The starting design is an antibody Fv modelled against a CdiI immunity protein domain-containing protein from Chlamydiota.

Target: MDIDREQILISVLETIEGISDKEYQKRVWIRGVGPECDDFDETVCNFFGDGNPLIENYKDFGITESQYHLLVKFRDEFNDFCRGPALEYYLPQLFIDTPEWGKIMEMAKEVLKAFNFHKE

Starting design: VH: QVQLQQSGPRLVRPSQTLSLTCAISGDSVSSGGVGWSWIRQSPSRGLEWLGRTGFNGEWVNYYAVSVKSRITVNPDTSRNQFTLQLNSVTPEDTALYYCARGVLEYKSGLYLDYWGQGTLVTVSS VL: QSALTQPASVSGSPGQSITISCTGTSSGKGYLLFVSWYQQHPDKAPKVLLYDESKRPSGVSSRFSGSKSGNTASLTISGLQAEDQADYHCSSGATPQRSVFGGGTKLTVL

Structure prediction before any mutation:
């Protein structure tokens, strides 16, 4: 995997890490505290923008079949969340404590585990 | 029946602020389940959604990435209208500007069901 | 570059069916989320024809139908009429809260 592809993969996994982290979401998406210029809409745009091409070409990124299936499952569930709960609630402060978002966060954590994307 | 009536200047100088108003009849700017959008149209860019304001317990605004540093969309409940302010305009902001009501429907998304008549704004020295 | 790609023009004869495509591009971060279609006659504001790929608002003729397969949405106009000569625009959510439009398609009825 060349360095450009490796950086795309890291960027996608960093986006998924933000989706998995409720305290980050409270600080950055809701309170706007810290150096980050991010919100829920930027997260959605970044995930699908970089994640969809990565999924479509997963073998070029050194992604295993099991990692691929978890990514596809996560993408499909996150898309369903974007089509329903995210549209209804408008704002992260209204949805981040919902069971629907809890499911998305748990699936994000499963993807990160499959990629060994966390400090040990 | 819902009607949207636009007003505002048609000529703006570069570096100034473009301001347009959209008056609403047959609905309330604070109605739930809808959003109030600005869209512009030019030969080079086609239709371009700029931003939206809407009320869901509080006022929430969303802006297109391309203009989010320069744009403000403000509701005015006392006059039942909403406004567009676009700062630091250049000739590239010359366009036909529309306001529109967006219906937000669970799992069906947002669509723009009522549009204003359009206001051609020219940005030139 | 537009995040959504439409053909610049299409043409058809009265009574025929035509189809206009709308494809999301990865380079524009375009993916299809809540596709809607708008008709625009010269010097008039757009009018919504379809939302959520295929649903028609009240008052829109059943001659207008829509579908989506993969990353391509389609508007089909059956029984083409002279009044259908117009510009057609697709729109999709860039996010749940932000929208993008395609470049537009000019339909000529010959």

Numbering is sequential along each chain, and residues without a heavy-chain or light-chain label are the target's. The heavy chain sits over the stretch from Arg83 to Leu91, where helix gives way to loop. The light chain shares that stretch and reaches a helix carrying Asp41 and Phe48. All structures and binding effects here come from computation, not measurement.

## Variant 1

The substitution is light-chain Leu33 to Phe, in CDR-L1, where the leucine only grazes Asn79 and Arg83. Taken on its own, it appears to favor predicted binding, and this becomes the working design. The ring rests against Cys82 and Arg83, probably filling space that leucine leaves open.

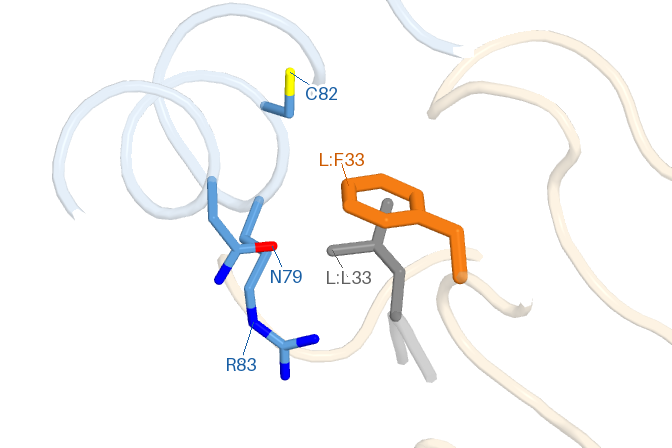
Light-chain Leu33 (gray) to Phe (orange), with target Asn79, Cys82 and Arg83 in blue. Here and below, any dashes link polar atoms that lie close in one sampled model; only those that persist from model to model count as bonds in the text.

## Variant 2

Heavy-chain Asn56 to Val comes with heavy-chain Lys107 to Gly. The asparagine hydrogen-bonds to the Glu88 backbone, while the lysine lies against Arg83 and bonds to it through its own backbone. I'd call the pair a predicted winner, and both are kept. Valine meets Tyr90, and glycine preserves the backbone bonds, which need no side chain. Either could account for the gain.

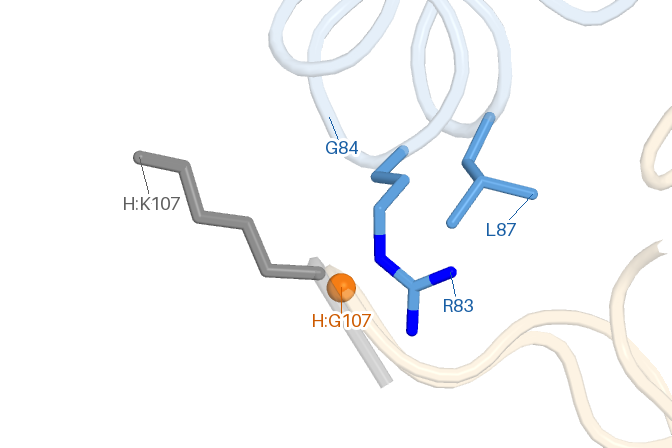
Heavy-chain Lys107 to Gly, with target Arg83, Gly84 and Leu87.

## Variant 3

Light-chain Phe33 to Leu removes a ring now touching Phe48 and Cys82. With this reversal, the binder is predicted to grip worse, so phenylalanine stays. Leucine merely brushes Val44 and Arg83, again suggesting an underfilled space.

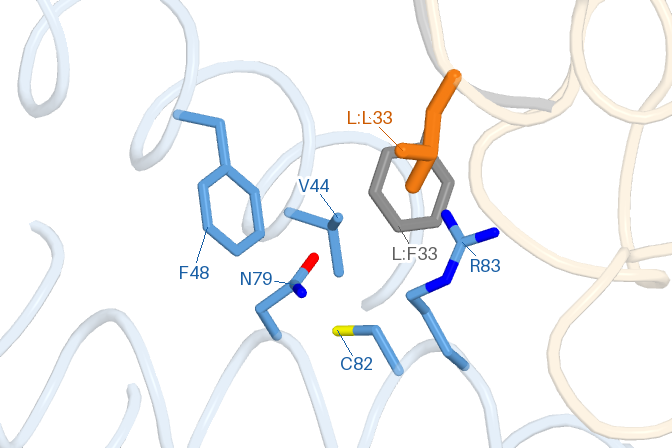
Light-chain Phe33 to Leu, with target Val44, Phe48, Cys82 and Arg83.

## Variant 4

Heavy-chain Tyr106 to Gln joins light-chain Tyr31 to Met, Thr95 to Leu and Gln97 to Leu. The heavy-chain tyrosine touches Gly84, and the light-chain one covers Cys45, Phe48 and Gly49. The threonine contacts Phe40 and hydrogen-bonds to Asp41, while the glutamine skims Tyr90.

Together, these appear to disfavor predicted binding strongly and are dropped. No reliable pose emerges, so contacts cannot explain the loss.

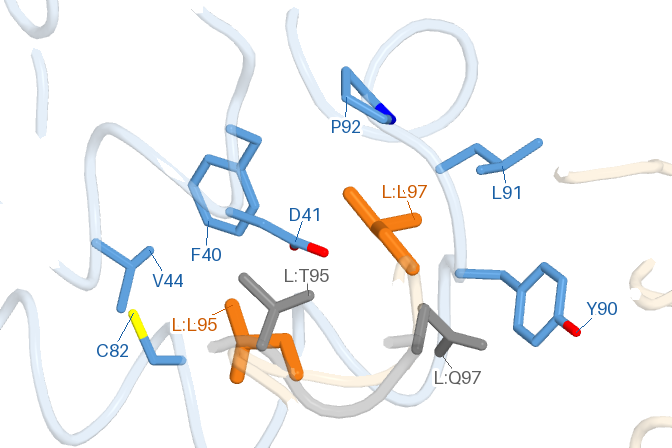
Light-chain Thr95 to Leu and Gln97 to Leu, with target Phe40, Asp41 and Tyr90.

## Variant 5

Light-chain Ala94 to Lys, in CDR-L3, replaces a residue in faint contact with Asp41, Val44 and Cys45. I'd call it a predicted loser, and alanine stays. Lysine only grazes Cys45, and light-chain Thr95 loses Phe40, so the longer side chain may disturb its neighbor.

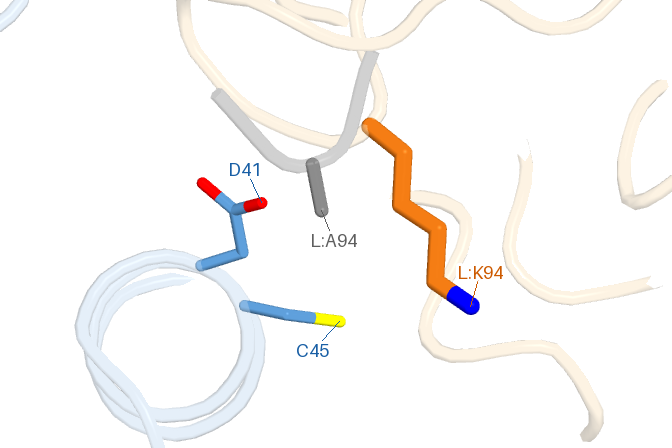
Light-chain Ala94 to Lys, with target Asp41 and Cys45.

## Variant 6

Light-chain Arg98 to Ile changes a residue salt-bridged to Asp39 and Asp41. With it, the modelled grip is far worse, so arginine stays. Isoleucine hardly reaches Asp41. Contacts also shift elsewhere, but the likeliest cause is that two carboxylates lose their positive partner.

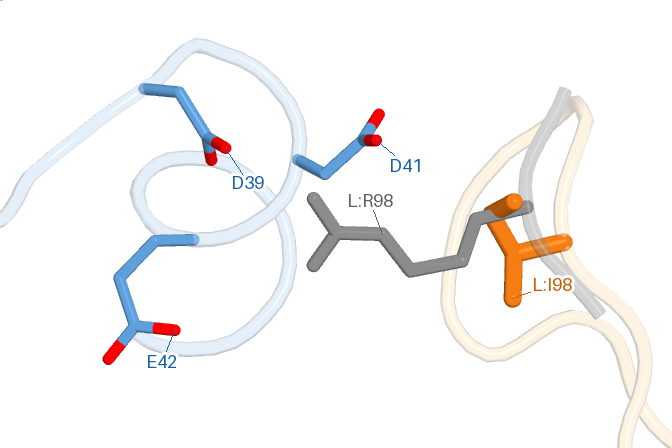
Light-chain Arg98 to Ile, with target Asp39, Asp41 and Glu42.

## Variant 7

Heavy-chain Tyr106 to Glu accompanies light-chain Gln97 to Phe. The tyrosine rests on Gly84, and the glutamine skims Tyr90. The pair appears to disfavor predicted binding and is set aside. Phenylalanine packs against Tyr90, but glutamate lands near Glu88, where repulsion may outweigh that new contact.

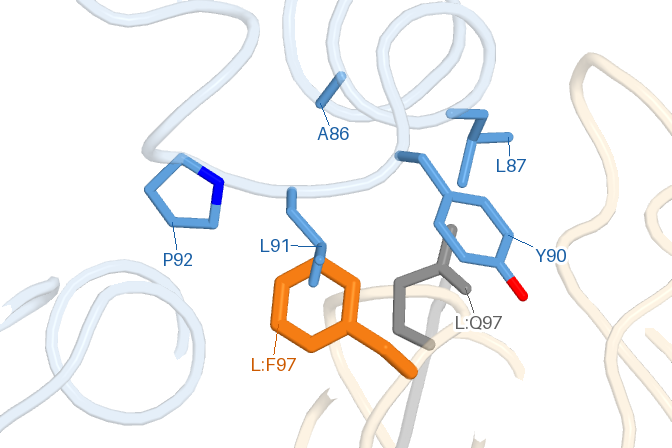
Light-chain Gln97 to Phe, with target Leu87, Tyr90 and Leu91.

## Variant 8

Heavy-chain Gly107 to Glu adds a side chain where the CDR-H3 backbone bonds to Arg83. I'd call it a loser for predicted binding, and glycine stays. The bonds survive, though light-chain Phe33 loses Phe48. The local contacts do not explain the result.

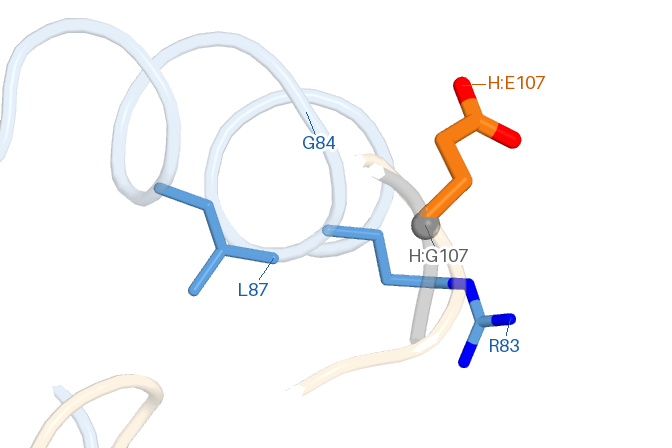
Heavy-chain Gly107 to Glu, with target Arg83, Gly84 and Leu87.

## Variant 9

The heavy-chain substitutions are Gly33 to Lys and Leu104 to Ile. The glycine has no stable contact, and the leucine lies against Leu87 and Tyr90. With both, the binder is predicted to grip better, making this the working design.

Isoleucine keeps the same partners, while the backbones of heavy-chain Lys33 and Val34 gain hydrogen bonds to Tyr90. CDR-H1 may be better seated, though neither substitution is tested alone.

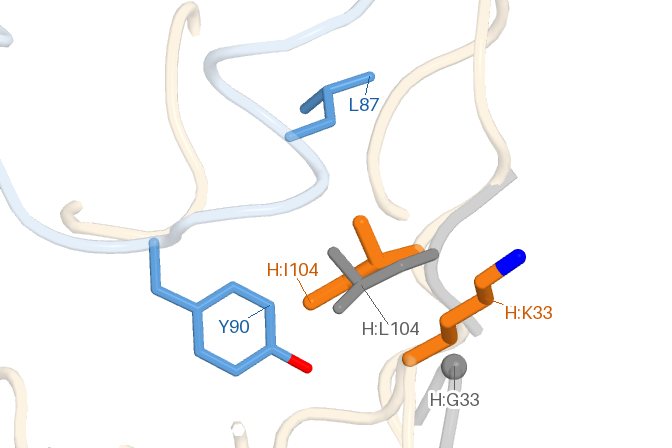
Heavy-chain Leu104 to Ile and Gly33 to Lys, with target Leu87 and Tyr90.

## Variant 10

Heavy-chain Gly32 to Ser comes with heavy-chain Val56 to Asn. The glycine makes no lasting contact, and the valine touches Tyr90. Together they appear binding-neutral in the prediction and are not adopted. Serine brushes Tyr90, while asparagine packs there and bonds to the Glu88 backbone. Heavy-chain Tyr62 loses its packing against Tyr90, perhaps offsetting those gains.

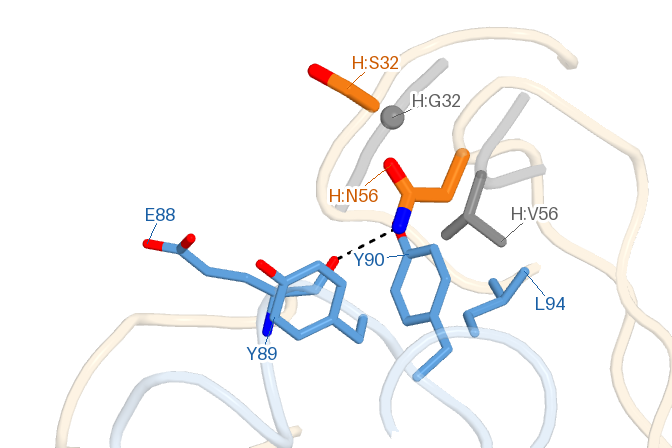
Heavy-chain Val56 to Asn and Gly32 to Ser, with target Glu88, Tyr89 and Tyr90.

## Variant 11

Heavy-chain Val56 to Met is paired with light-chain Phe34 to Trp. The valine contacts Tyr90, and the phenylalanine Arg83 and Leu87. I'd call this a predicted loser by a wide margin, and neither is kept. Both new residues retain those partners, but light-chain contacts with Phe40 and Val44 disappear, as does heavy-chain Val34's bond to Tyr90. Extra bulk may unseat nearby loops.

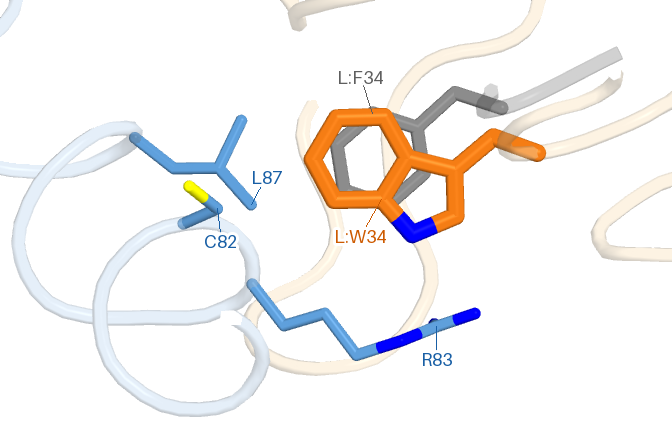
Light-chain Phe34 to Trp, with target Cys82, Arg83 and Leu87.

## Variant 12

Heavy-chain Lys33 to Ile and Gly107 to Ile alter residues whose backbones bond to Tyr90 and Arg83, respectively. Light-chain Tyr31 to Pro and Phe34 to Leu replace two rings, the first touching Cys45, Phe48, Gly49 and Asn52, the second Arg83 and Leu87.

With all four, the computed grip is far worse, and the working design stands. The pose shifts and those backbone bonds vanish. Proline keeps only Phe48, and leucine only Leu87. No single substitution can be blamed.

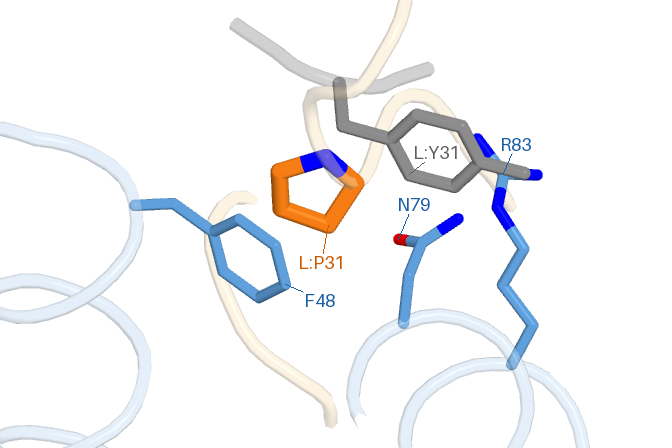
Light-chain Tyr31 to Pro, with target Phe48, Asn79 and Arg83, and the old binder overlaid on the new pose.

## Variant 13

Heavy-chain Tyr106 to Phe and Gly107 to Lys join light-chain Gly28 to Asp and Asp52 to Asn. The tyrosine touches Gly84 and Glu88, and the adjacent glycine bonds to Arg83. The light-chain glycine skims Cys45 and Asn46, while the aspartate salt-bridges Arg83.

Together they appear to disfavor predicted binding sharply and are discarded. The pose moves, phenylalanine keeps its partners, and the new aspartate finds none. Arg83 loses its salt bridge and one hydrogen bond, plausibly much of the cost.

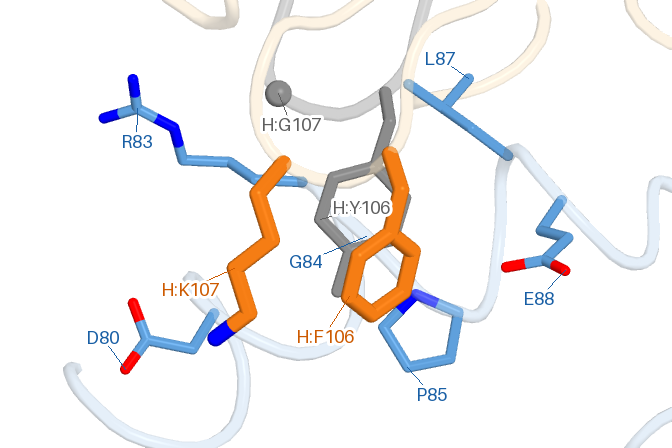
Heavy-chain Tyr106 to Phe and Gly107 to Lys, with target Arg83, Gly84 and Glu88.

## Variant 14

The light-chain substitutions are Gly28 to Met and Thr95 to Phe. The glycine grazes Cys45 and Asn46, while the threonine touches Phe40 and bonds twice to Asp41. I'd call the pair a heavy predicted loser, and it is dropped. Methionine finds no steady partner, and phenylalanine meets Leu87 instead, suggesting that a large, nonpolar ring does not suit the spot beside Asp41.

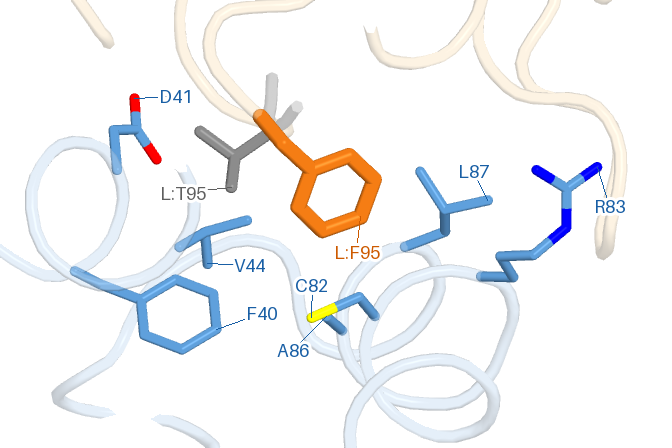
Light-chain Thr95 to Phe, with target Phe40, Asp41 and Leu87.

## Variant 15

Heavy-chain Ile104 to Leu and light-chain Phe33 to Leu restore two starting residues. The isoleucine contacts Leu87 and Tyr90, and the phenylalanine Phe48, Cys82 and Arg83. With both reversals, the binder is expected to grip far worse, so neither is kept. The heavy-chain leucine loses Tyr90, and the light-chain one only brushes Val44. Given variant 3, the missing ring probably explains at least part of this.

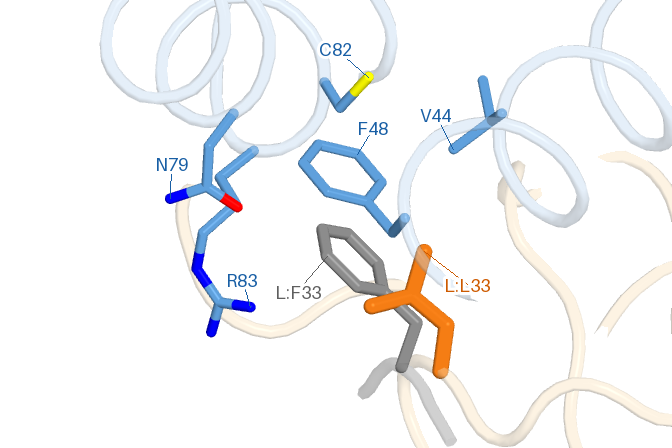
Light-chain Phe33 to Leu, with target Val44, Phe48, Cys82 and Arg83.

## Variant 16

Heavy-chain Gly32 to Ser, Val56 to Asn and Glu58 to Gln come with light-chain Pro96 to Ile. The glycine lacks a steady contact, the valine touches Tyr90, the glutamate skims Leu94, and the proline rests on Leu87. Together they appear to favor predicted binding, and all enter the working design.

Asparagine bonds to the Glu88 and Tyr89 backbones and, like isoleucine, packs against Tyr90. Serine grazes Tyr90, and glutamine Leu94. Since the first two substitutions are neutral in variant 10, the gain probably involves one or both of the others.

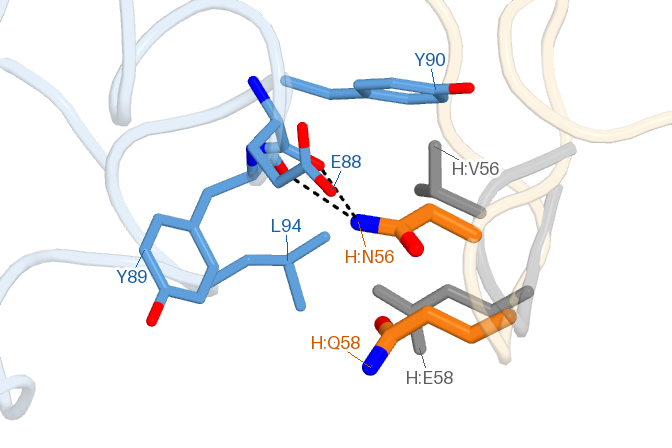
Heavy-chain Val56 to Asn and Glu58 to Gln, with target Glu88, Tyr89, Tyr90 and Leu94.

## Variant 17

Heavy-chain Phe55 to Leu accompanies light-chain Phe33 to Trp. The first ring scarcely reaches Tyr90, and the second lies against Phe48, Cys82 and Arg83. I'd call this a large predicted loss, and neither is kept. Leucine has no stable contact. Tryptophan adds Val44, but the salt bridge to Asp39 and hydrogen bonds to Asp41 and Tyr90 are lost elsewhere. The larger ring may overfill its space, though it is not tested alone.

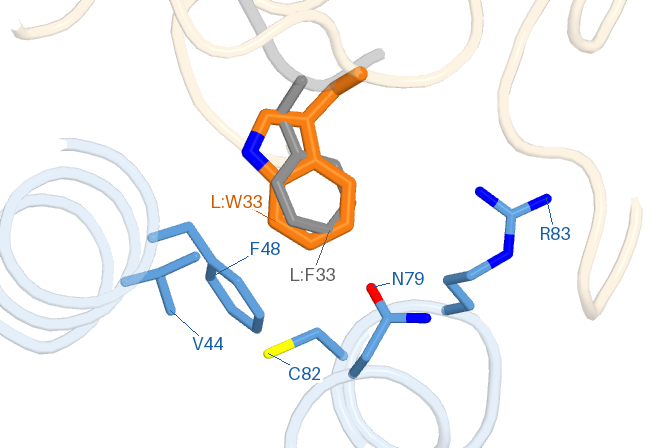
Light-chain Phe33 to Trp, with target Val44, Phe48, Cys82 and Arg83.

## What this target wants

The best design is variant 16, predicted to bind far better than the start, with a confidently modelled interface. It carries heavy-chain Ser32, Lys33, Gln58, Ile104 and Gly107, plus light-chain Phe33 and Ile96. Heavy-chain position 56 is back to asparagine.

Final design: VH: QVQLQQSGPRLVRPSQTLSLTCAISGDSVSSSKVGWSWIRQSPSRGLEWLGRTGFNGQWVNYYAVSVKSRITVNPDTSRNQFTLQLNSVTPEDTALYYCARGVIEYGSGLYLDYWGQGTLVTVSS VL: QSALTQPASVSGSPGQSITISCTGTSSGKGYLFFVSWYQQHPDKAPKVLLYDESKRPSGVSSRFSGSKSGNTASLTISGLQAEDQADYHCSSGATIQRSVFGGGTKLTVL

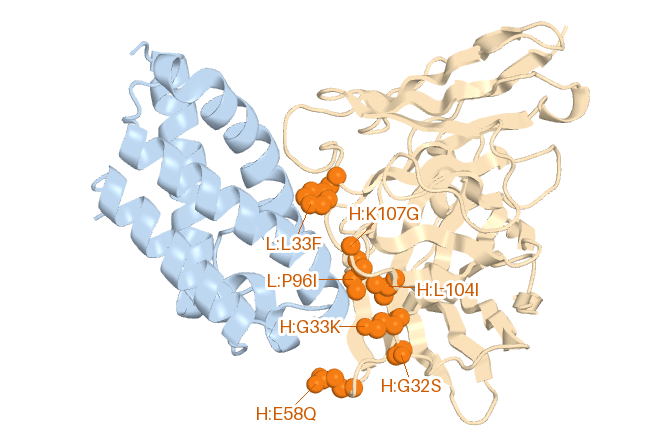
The final complex, with the target pale blue, the binder pale orange, and side chains that differ from the start as orange spheres.

The predictions favor aromatic packing from light-chain Tyr31, Phe33 and Phe34 across Phe48, Cys82, Arg83 and Leu87. The evidence is clearest at light-chain position 33, where phenylalanine beats leucine. They also favor matched polar partners: light-chain Arg98 for Asp39 and Asp41 and, judging from combined substitutions, light-chain Asp52 for Arg83 and the small hydroxyl-bearing light-chain Thr95 for Asp41.

In the heavy chain, the favored design surrounds Tyr90 and its neighbors with hydrophobic packing from positions 60, 62 and 104 and hydrogen bonds from 33, 56 and 62. Glycine suffices at heavy-chain position 107, whose backbone holds Arg83.

The predictions argue against lysine at light-chain position 94 and glutamate at heavy-chain position 107. Less directly, they discourage negative charge beside Glu88, tryptophan at light-chain positions 33 and 34, and large hydrophobic residues at light-chain position 95.